# Substitutions in a minibinder for a Sphingobacterium sigma factor protein

The target is an RNA polymerase sigma factor 70 region 4 type 2 domain-containing protein from Sphingobacterium.

Target sequence: MLSTEYYFNKYFLQLSVFAFPWVGSEEIAKDIVQDAFIVLMGRQDLLQKGEPVIKSFLYSAVKNIAMNIKRRNVVFDRVRSQFNPDQPDDNDILDNLINAELIGALHRELNELPEGCQRICRLIYLDGMKYDEVAQELNVSVNTVKTQRMRAINLLKRKFLSLLLTFFTL

Starting binder: GKTKEEKAREELEKLGEKLRAFYRAYFKYKREGTEESLKEAEKARDELFEQLMNFTYHLALVLSPGYNQ

Computed backbone of the complex, before any changes:
């Protein structure tokens, strides 16, 4: 039996990504996910049923909370004469789920990269540095930056295609 | 200017668009098996991966519980 802390560390990010399109606020999305985990903490019966059941519960709880918040916002928009056609449907829910799963998996794989690869990826993708700026920051050649980025990309791509195909071949 | 949340929503919509473009190109390649359809699928895969990397580092990390140190 895995702990609530295990599920929190594994799923918090992807559940937040899942909620975000409906509420449009990172703070509200995080609060929703925290509320879902508070509900899970009161459900010791679920913690014994295994990870697939708990994952499904968390996604359902997050969906229900996020959609209730969106419905309240739509009502306020009509009162203030704003039309909002942005209503979730089954295709929106599936798209949000797939994005959440991809981001969650990618984030976990990024944290497992060799430290040199992680540092280069952060400088390029988080800090927005160009290759020559990274080379200067790390006191290495531009070719070294390109090689280390390609090493990181190749390590990640081995898992990425398999994950994508899993969602769409089943 | 756009808020951080508005920009995140737009980037997430771009991610969805690139995901659909990849699957269209992938199934076209599976159906046709041509060199041209393979190149299209590889291009769409690479574009999707770059968007995933950008979104994960710029926006999804902000959504993690450990952000804002």
């Amino acid at each position: 039996m895995l702990s609530t802390e295990y599920y929190f560390n594994k799923y918090f990010l992807q559940l937040s990504v899942f909620a975000f399109p409906w509420v449009g606020s990172e703070e509200i999305a995080k609060d929703i996910v925290q509320d879902a985990f508070i509900v899970l903490m009161g459900r010791q019966d679920l913690l014994q049923k295994g990870e697939p059941v708990i994952k499904s519960f968390l996604y359902s709880a997050v969906k229900n909370i996020a959609m209730n918040i969106k419905r309240r916002n739509v009502v306020f928009d009509r009162v203030r004469s704003q039309f909002n056609p942005d209503q979730p449907d089954d295709n929106d829910i599936l798209d949000n789920l797939i994005n959440a799963e991809l981001i969650g998996a990618l984030h976990r794989e990024l944290n497992e990269l060799p430290e040199g690869c992680q540092r280069i990826c952060r400088l390029i993708y988080l800090d927005g540095m160009k290759y020559d700026e990274v080379a200067q920051e790390l006191n290495v050649s531009v070719n070294t930056v390109k090689t280390q980025r390609m090493r990181a990309i190749n390590l990640l791509k081995r898992k990425f295609l398999s994950l994508l195909l899993t969602f769409f071949t089943l | 200017g756009k808020t951080k949340e508005e920009k995140a929503r737009e980037e997430l919509e771009k991610l969805g668009e690139k995901l659909r473009a990849f699957y269209r190109a992938y199934f076209k390649y599976k159906r046709e098996g041509t060199e041209e359809s393979l190149k299209e699928a590889e291009k769409a895969r690479d574009e999707l991966f770059e968007q995933l990397m950008n979104f994960t580092y710029h926006l999804a990390l902000v959504l993690s519980p450990g952000y804002n140190q």

Every structure and binding outcome here is computed, and nothing was measured.

The 69-residue binder lays two helices against a mostly helical site. The first runs past the target's Phe20, Asn99 and Phe168. The second covers a hydrophobic stretch that includes target Leu106, Tyr125 and Phe160. Each round ranks a variant against the parent sequence, the best design so far.

## Round 1: Leu48Arg

Is Leu48Arg an improvement over the starting design?

Result: No, it's a predicted step backward. Leu48, on the second helix, rests against target Phe160 and Leu164. Arginine cannot be placed reliably, but its charge probably suits this greasy patch poorly.

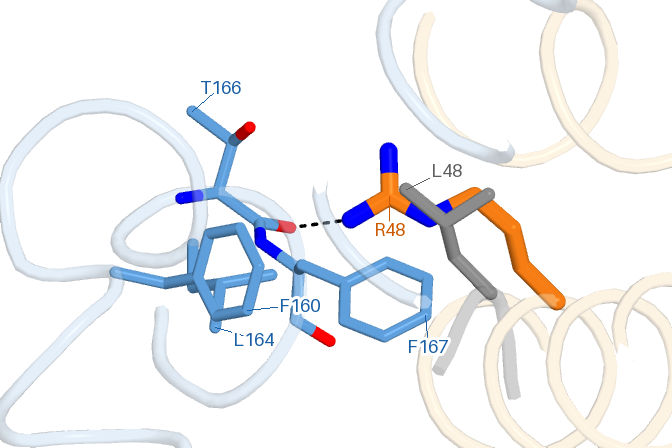
Leu48Arg, with the old side chain gray, the new one orange, and target residues including Phe160 and Leu164 blue. These views use one predicted model apiece and draw its polar contacts as dashes; the text follows the consensus of the predictions, so the two can differ.

## Round 2: Arg45Phe

Does the binder attach better after Arg45Phe?

Result: Yes, it is predicted to attach better. Arg45, on the second helix, holds a positive charge near target Lys157. Phenylalanine instead nestles against Lys157, Phe160, Leu161 and Leu164, likely trading repulsion for hydrophobic burial. Arg45Phe is carried forward.

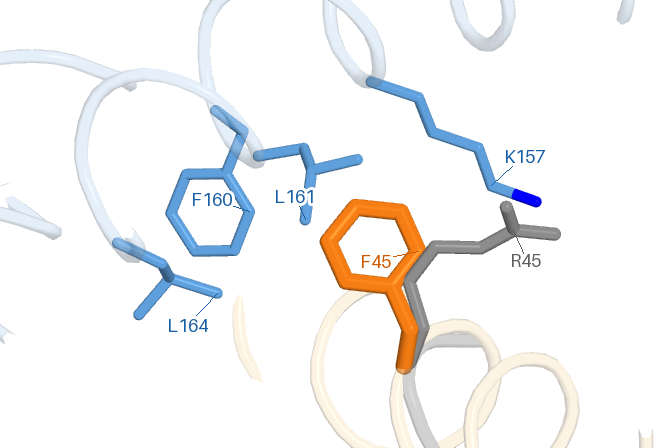
Arg45Phe beside target Lys157, Phe160, Leu161 and Leu164.

## Round 3: Phe49Gln

Is Phe49Gln a gain, a loss or neutral for binding?

Result: A predicted loss. One turn further along, Phe49 contacts target Leu106, Ile153, Leu156, Lys157 and Phe160. Glutamine keeps only Ile153 and Phe160, and its hydrogen bond to the Ile153 backbone apparently cannot compensate.

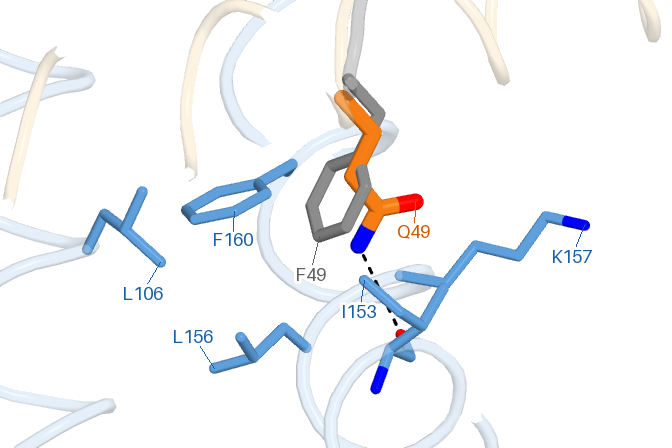
Phe49Gln beside target Ile153, Leu156 and Phe160.

## Round 4: Leu15Ile/Asp46Ser

Does Leu15Ile/Asp46Ser improve on the parent sequence?

Result: No, predicted binding is on par. On the first helix, Ile15 loses leucine's contact with target Ile103 and only grazes Asn99. On the second, Ser46 replaces a salt bridge to target Lys157 with a hydrogen bond. Neither substitution is kept.

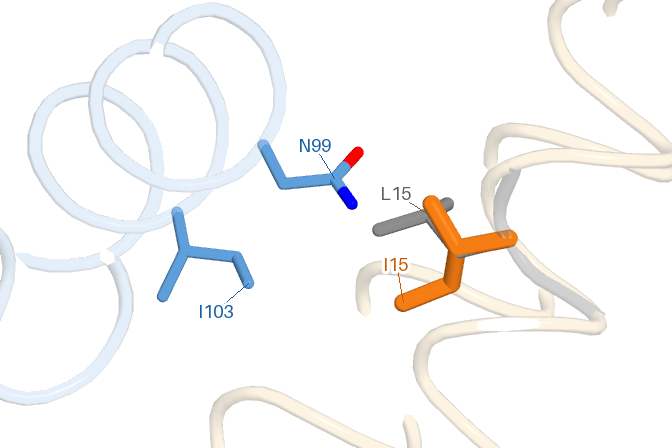
Leu15Ile beside target Asn99 and Ile103.

## Round 5: Phe49Leu/Tyr57Phe

Does Phe49Leu/Tyr57Phe help the binder attach?

Result: No, it is expected to attach less well. Leu49 reaches only target Lys157 and Phe160, while Phe57 retains tyrosine's neighbors, including target Arg122 and Tyr125. That hints at position 49, though the pair cannot be separated.

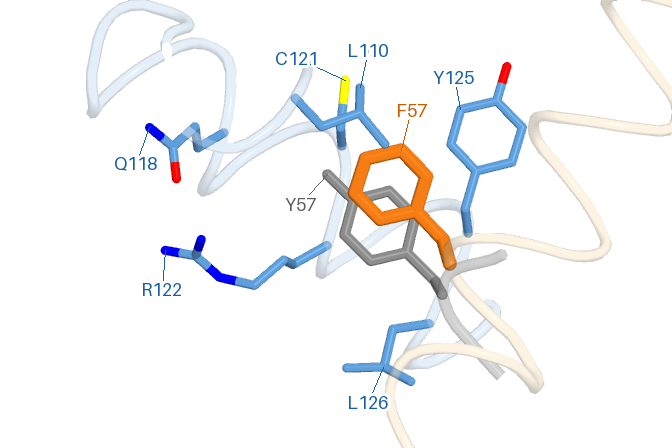
Tyr57Phe beside target Leu110, Arg122 and Tyr125.

## Round 6: Tyr23Lys/Leu48Tyr

Gain, loss or neutral for Tyr23Lys/Leu48Tyr?

Result: A large predicted gain. On the first helix, Lys23 exchanges a hydrogen bond to the target's Leu164 backbone for a salt bridge with Asp95. Tyr48 leaves target Phe160, keeps Leu164, adds Leu102 and hydrogen-bonds to Asn99. A ring tipped with a hydroxyl plausibly suits this partly polar surface, but either substitution could be responsible. Both are carried forward.

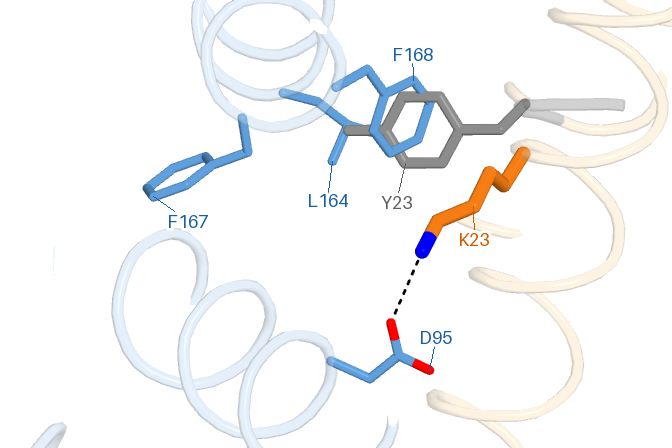
Tyr23Lys beside target Asp95, Leu164 and Phe168.

## Round 7: Phe45Pro/Tyr48Met

Is Phe45Pro/Tyr48Met an improvement?

Result: No, it's a big step backward in the prediction. Pro45 gives up phenylalanine's hydrophobic contacts and may distort the helix. Met48 loses the hydrogen bond to target Asn99 and merely brushes Phe160.

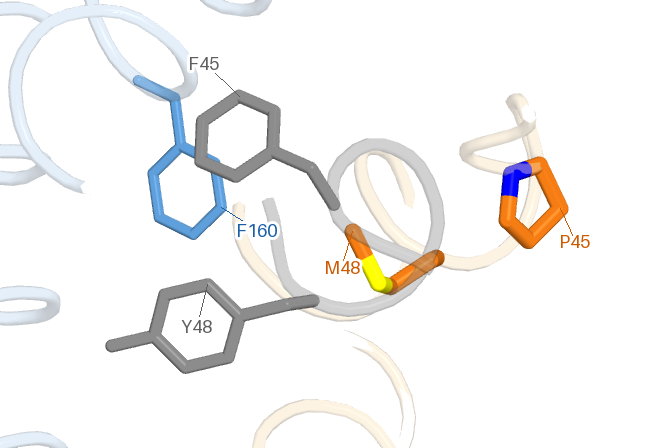
Phe45Pro/Tyr48Met near target Phe160, with the old binder laid onto the new pose.

## Round 8: Leu19Ile/Pro65Val

Does the binder hold on better with Leu19Ile/Pro65Val?

Result: No, its modelled hold is weaker. On the first helix, Ile19 keeps target Ile98 and Phe168 but loses Asp95 and Leu164, perhaps because it branches nearer the backbone. In the binder's tail, Val65 abandons proline's contacts with target Phe8 and Phe12.

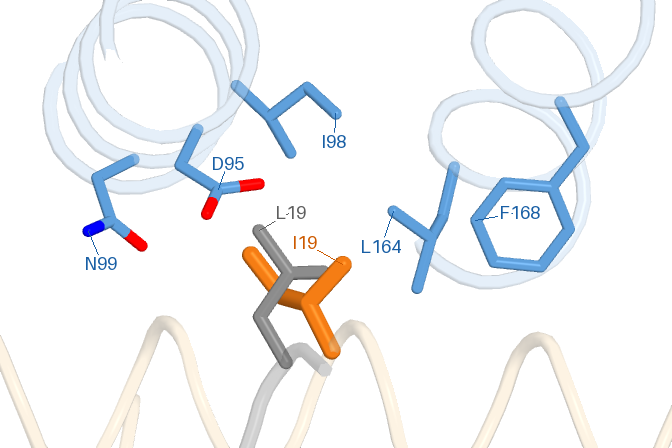
Leu19Ile beside target Asp95, Ile98, Leu164 and Phe168.

## Round 9: Phe49Leu/Thr56Tyr

Does Phe49Leu/Thr56Tyr count as gain, loss or neutral?

Result: A computed loss. Leu49 lets go of target Ile153 and Leu156. Further along the second helix, Tyr56 keeps target Leu106 and His107, hydrogen-bonds to the latter, and adds Ile103 and Leu110. Either change could carry the cost.

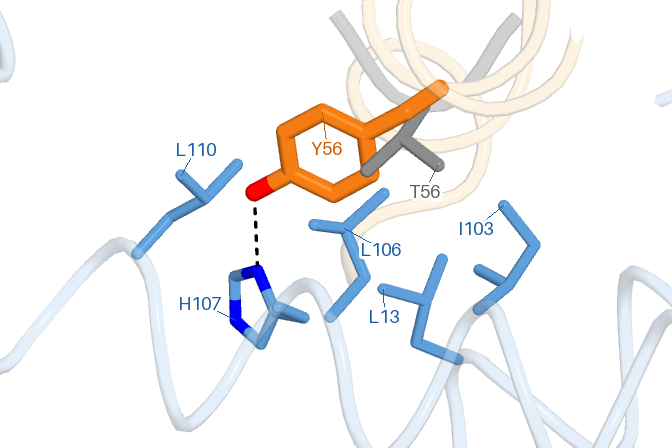
Thr56Tyr beside target Ile103, Leu106, His107 and Leu110.

## Round 10: Arg9His/Leu19Ala

Does Arg9His/Leu19Ala beat the parent sequence?

Result: No, predicted binding falls sharply. His9 loses arginine's hydrogen bond to the target's Gly24 backbone and scarcely reaches Phe20. Ala19 makes no lasting contact, so the first helix probably loosens in two places.

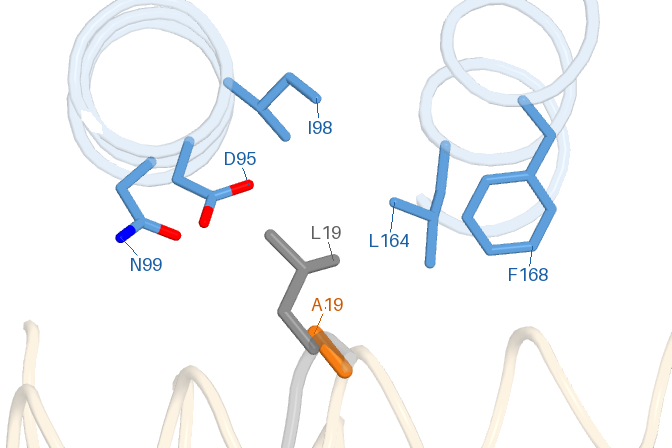
Leu19Ala beside target Asp95, Ile98 and Leu164.

## Round 11: Phe55Tyr

Does the binder attach better after Phe55Tyr?

Result: No, it is predicted to attach less well. Phe55, on the second helix, touches target Val17 and Ile103, whereas tyrosine keeps only Ile103. The added hydroxyl may be too bulky or polar for this spot.

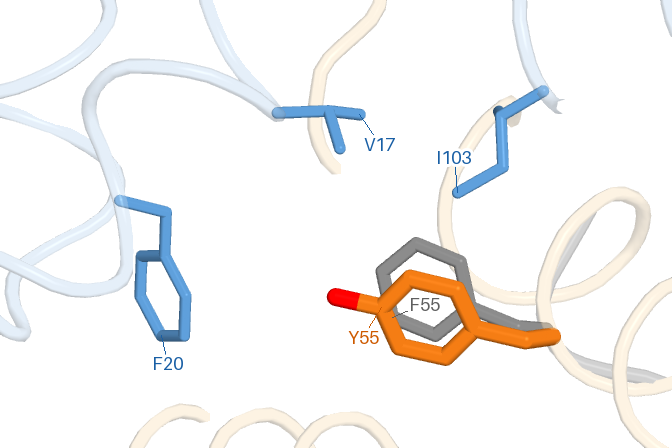
Phe55Tyr beside target Val17, Phe20 and Ile103.

## Round 12: Lys23Arg/Phe49Ile

Is Lys23Arg/Phe49Ile a gain, a loss or neutral?

Result: A large predicted loss. Arg23 is still positive, yet the salt bridge to target Asp95 disappears. Ile49 is still hydrophobic, yet it misses target Ile153 and Leu156. Shape seems to matter alongside chemical class.

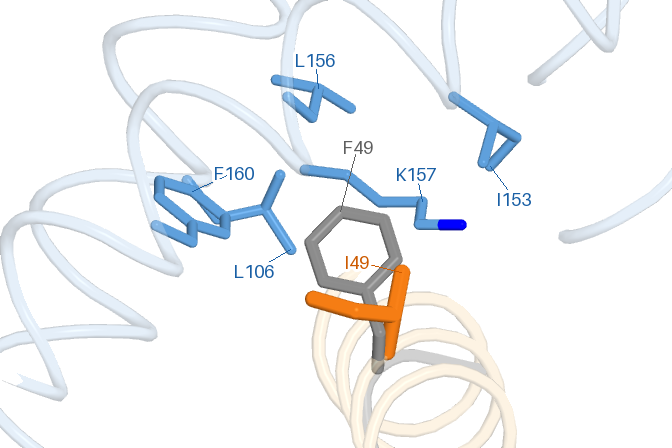
Phe49Ile beside target Ile153, Leu156 and Phe160.

## Round 13: Leu19Lys

Is Leu19Lys an improvement?

Result: No, it's a computed step backward. Lysine hydrogen-bonds to target Asn99 but, of leucine's contacts, keeps only Leu164. The binder's Lys23 also loses its salt bridge. A charged group seems a poor replacement for snug nonpolar packing.

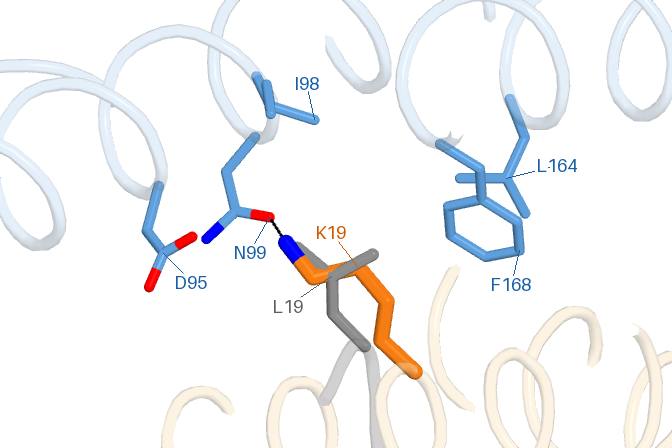
Leu19Lys beside target Ile98, Asn99 and Leu164.

## Round 14: Thr56Tyr

Does Thr56Tyr alone help the binder attach?

Result: No, predicted attachment is weaker. Tyrosine again reaches more of the target than threonine and hydrogen-bonds to His107. However, binder Leu15 loses target Ile103, and binder Lys23 loses its bridge to Asp95. The larger ring may nudge the first helix out of place.

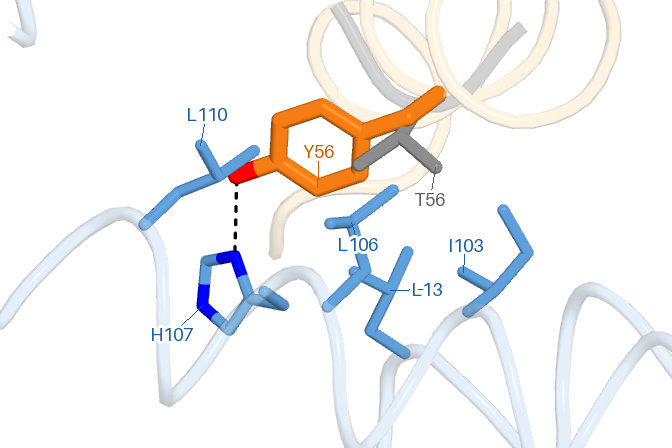
Thr56Tyr beside target Ile103, His107 and Leu110.

## Round 15: Phe49Ile/Thr56Tyr

Gain, loss or neutral for Phe49Ile/Thr56Tyr?

Result: A modelled loss. Ile49 drops target Leu156, while Tyr56 makes the same added contacts as before. Because Thr56Tyr ranks worse on its own, isoleucine's share is unclear.

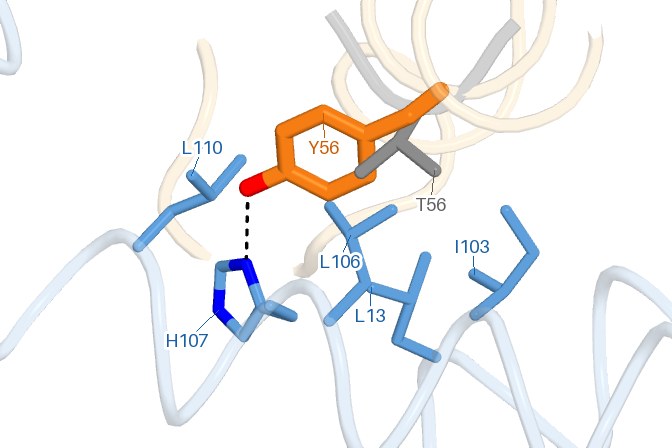
Thr56Tyr beside target Leu13, Leu106 and His107.

## Round 16: Lys23Gln/His58Glu

Does Lys23Gln/His58Glu improve on the parent sequence?

Result: No, it's a predicted setback. Neutral Gln23 still touches target Phe168 but cannot form a salt bridge with Asp95. Late in the second helix, Glu58 loses histidine's hydrogen bond to the target's Tyr125 backbone and finds no stable partner.

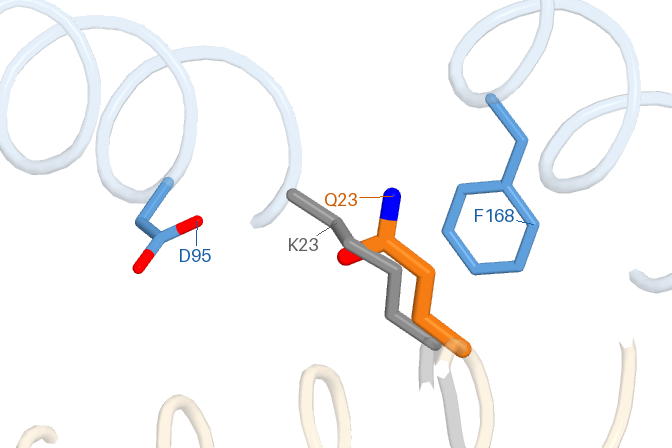
Lys23Gln beside target Asp95 and Phe168.

## Round 17: Phe55Ala/Ser64Asn

Does the binder attach better after Phe55Ala/Ser64Asn?

Result: Yes, it is predicted to attach far better. Ala55 leaves target Val17 and only skims Ile103, while Asn64, in the tail, loses a backbone hydrogen bond to target Lys30. These local contacts don't explain the gain. Elsewhere, binder Arg9 shifts its hydrogen bonding from the target backbone at Gly24 to Phe20 and Val23, so the binder may settle differently. Both substitutions are carried forward.

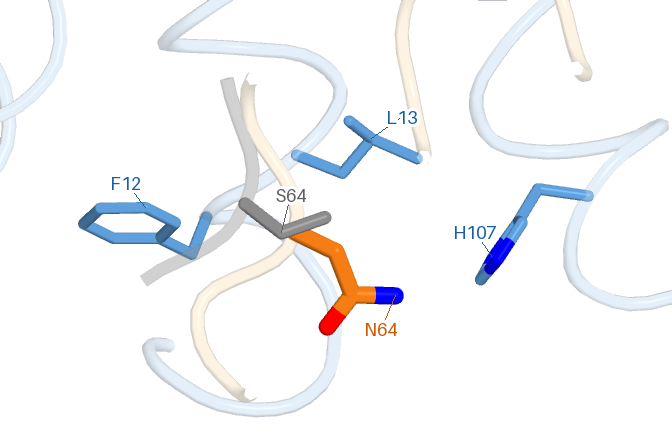
Ser64Asn beside target Phe12, Leu13 and His107.

## Round 18: Arg9Met/Phe49Leu

Is Arg9Met/Phe49Leu a gain, a loss or neutral?

Result: Neutral in the prediction. Met9 gives up arginine's hydrogen bonds and lies against target Phe20 and Pro21, while Leu49 retains only target Lys157. The contacts don't show why this is tolerated. The parent sequence stays.

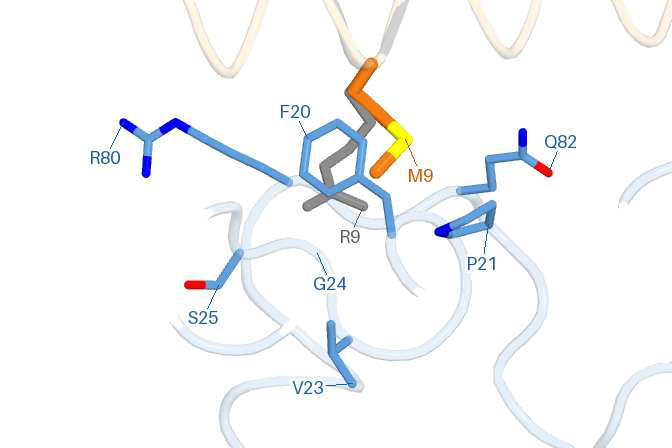
Arg9Met beside target Phe20, Pro21 and Val23.

## Round 19: Met53Val

Is Met53Val an improvement?

Result: No, computed binding is on par. On the second helix, valine keeps target Leu106, Tyr125 and Ile153 but loses Leu110 and Cys121. The remaining hydrophobic contacts apparently suffice, though the substitution is not kept.

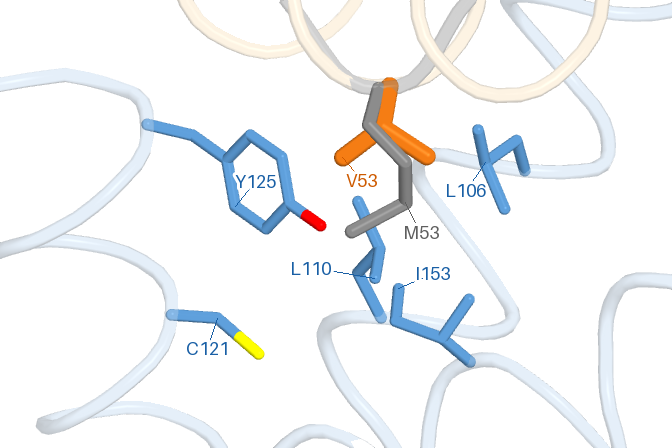
Met53Val beside target Leu106, Tyr125 and Ile153.

## The final design

The top-ranked variant comes from round 17. It carries Tyr23Lys/Arg45Phe/Leu48Tyr/Phe55Ala/Ser64Asn, has a confidently modelled interface, and is predicted to bind far better than the start.

Final binder: GKTKEEKAREELEKLGEKLRAFKRAYFKYKREGTEESLKEAEKAFDEYFEQLMNATYHLALVLNPGYNQ

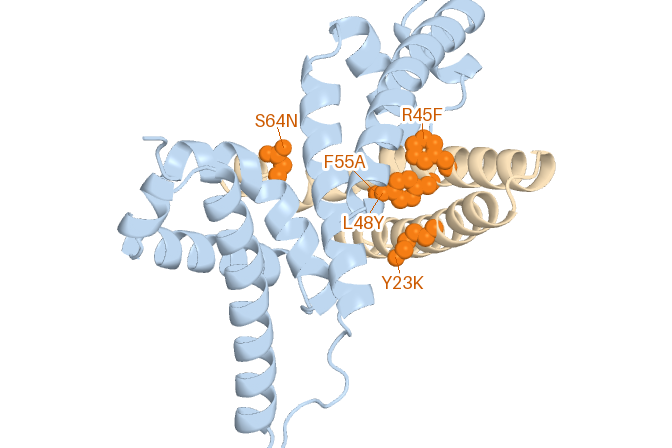
The final complex, with the target pale blue, the binder pale orange, and side chains that differ from the start as orange spheres.

## What this target wants from a binder

The predictions favor hydrophobic coverage around target Phe160, supplied by binder Phe45 and Phe49. Variants replacing Phe49 rank lower, except for Arg9Met/Phe49Leu in a later background. Leucine is preferred at binder position 19, while position 53 accepts methionine or valine.

At the polar border, they favor binder Lys23 facing target Asp95 together with binder Tyr48 reaching target Asn99. The binder's small Ala55 and polar Asn64 are likewise supported only as a pair.

They argue against arginine at binder positions 45 and 48, lysine at 19, and tyrosine at 55 or 56. A larger side chain can add local contacts and still lower predicted binding, so judge each substitution across the whole interface.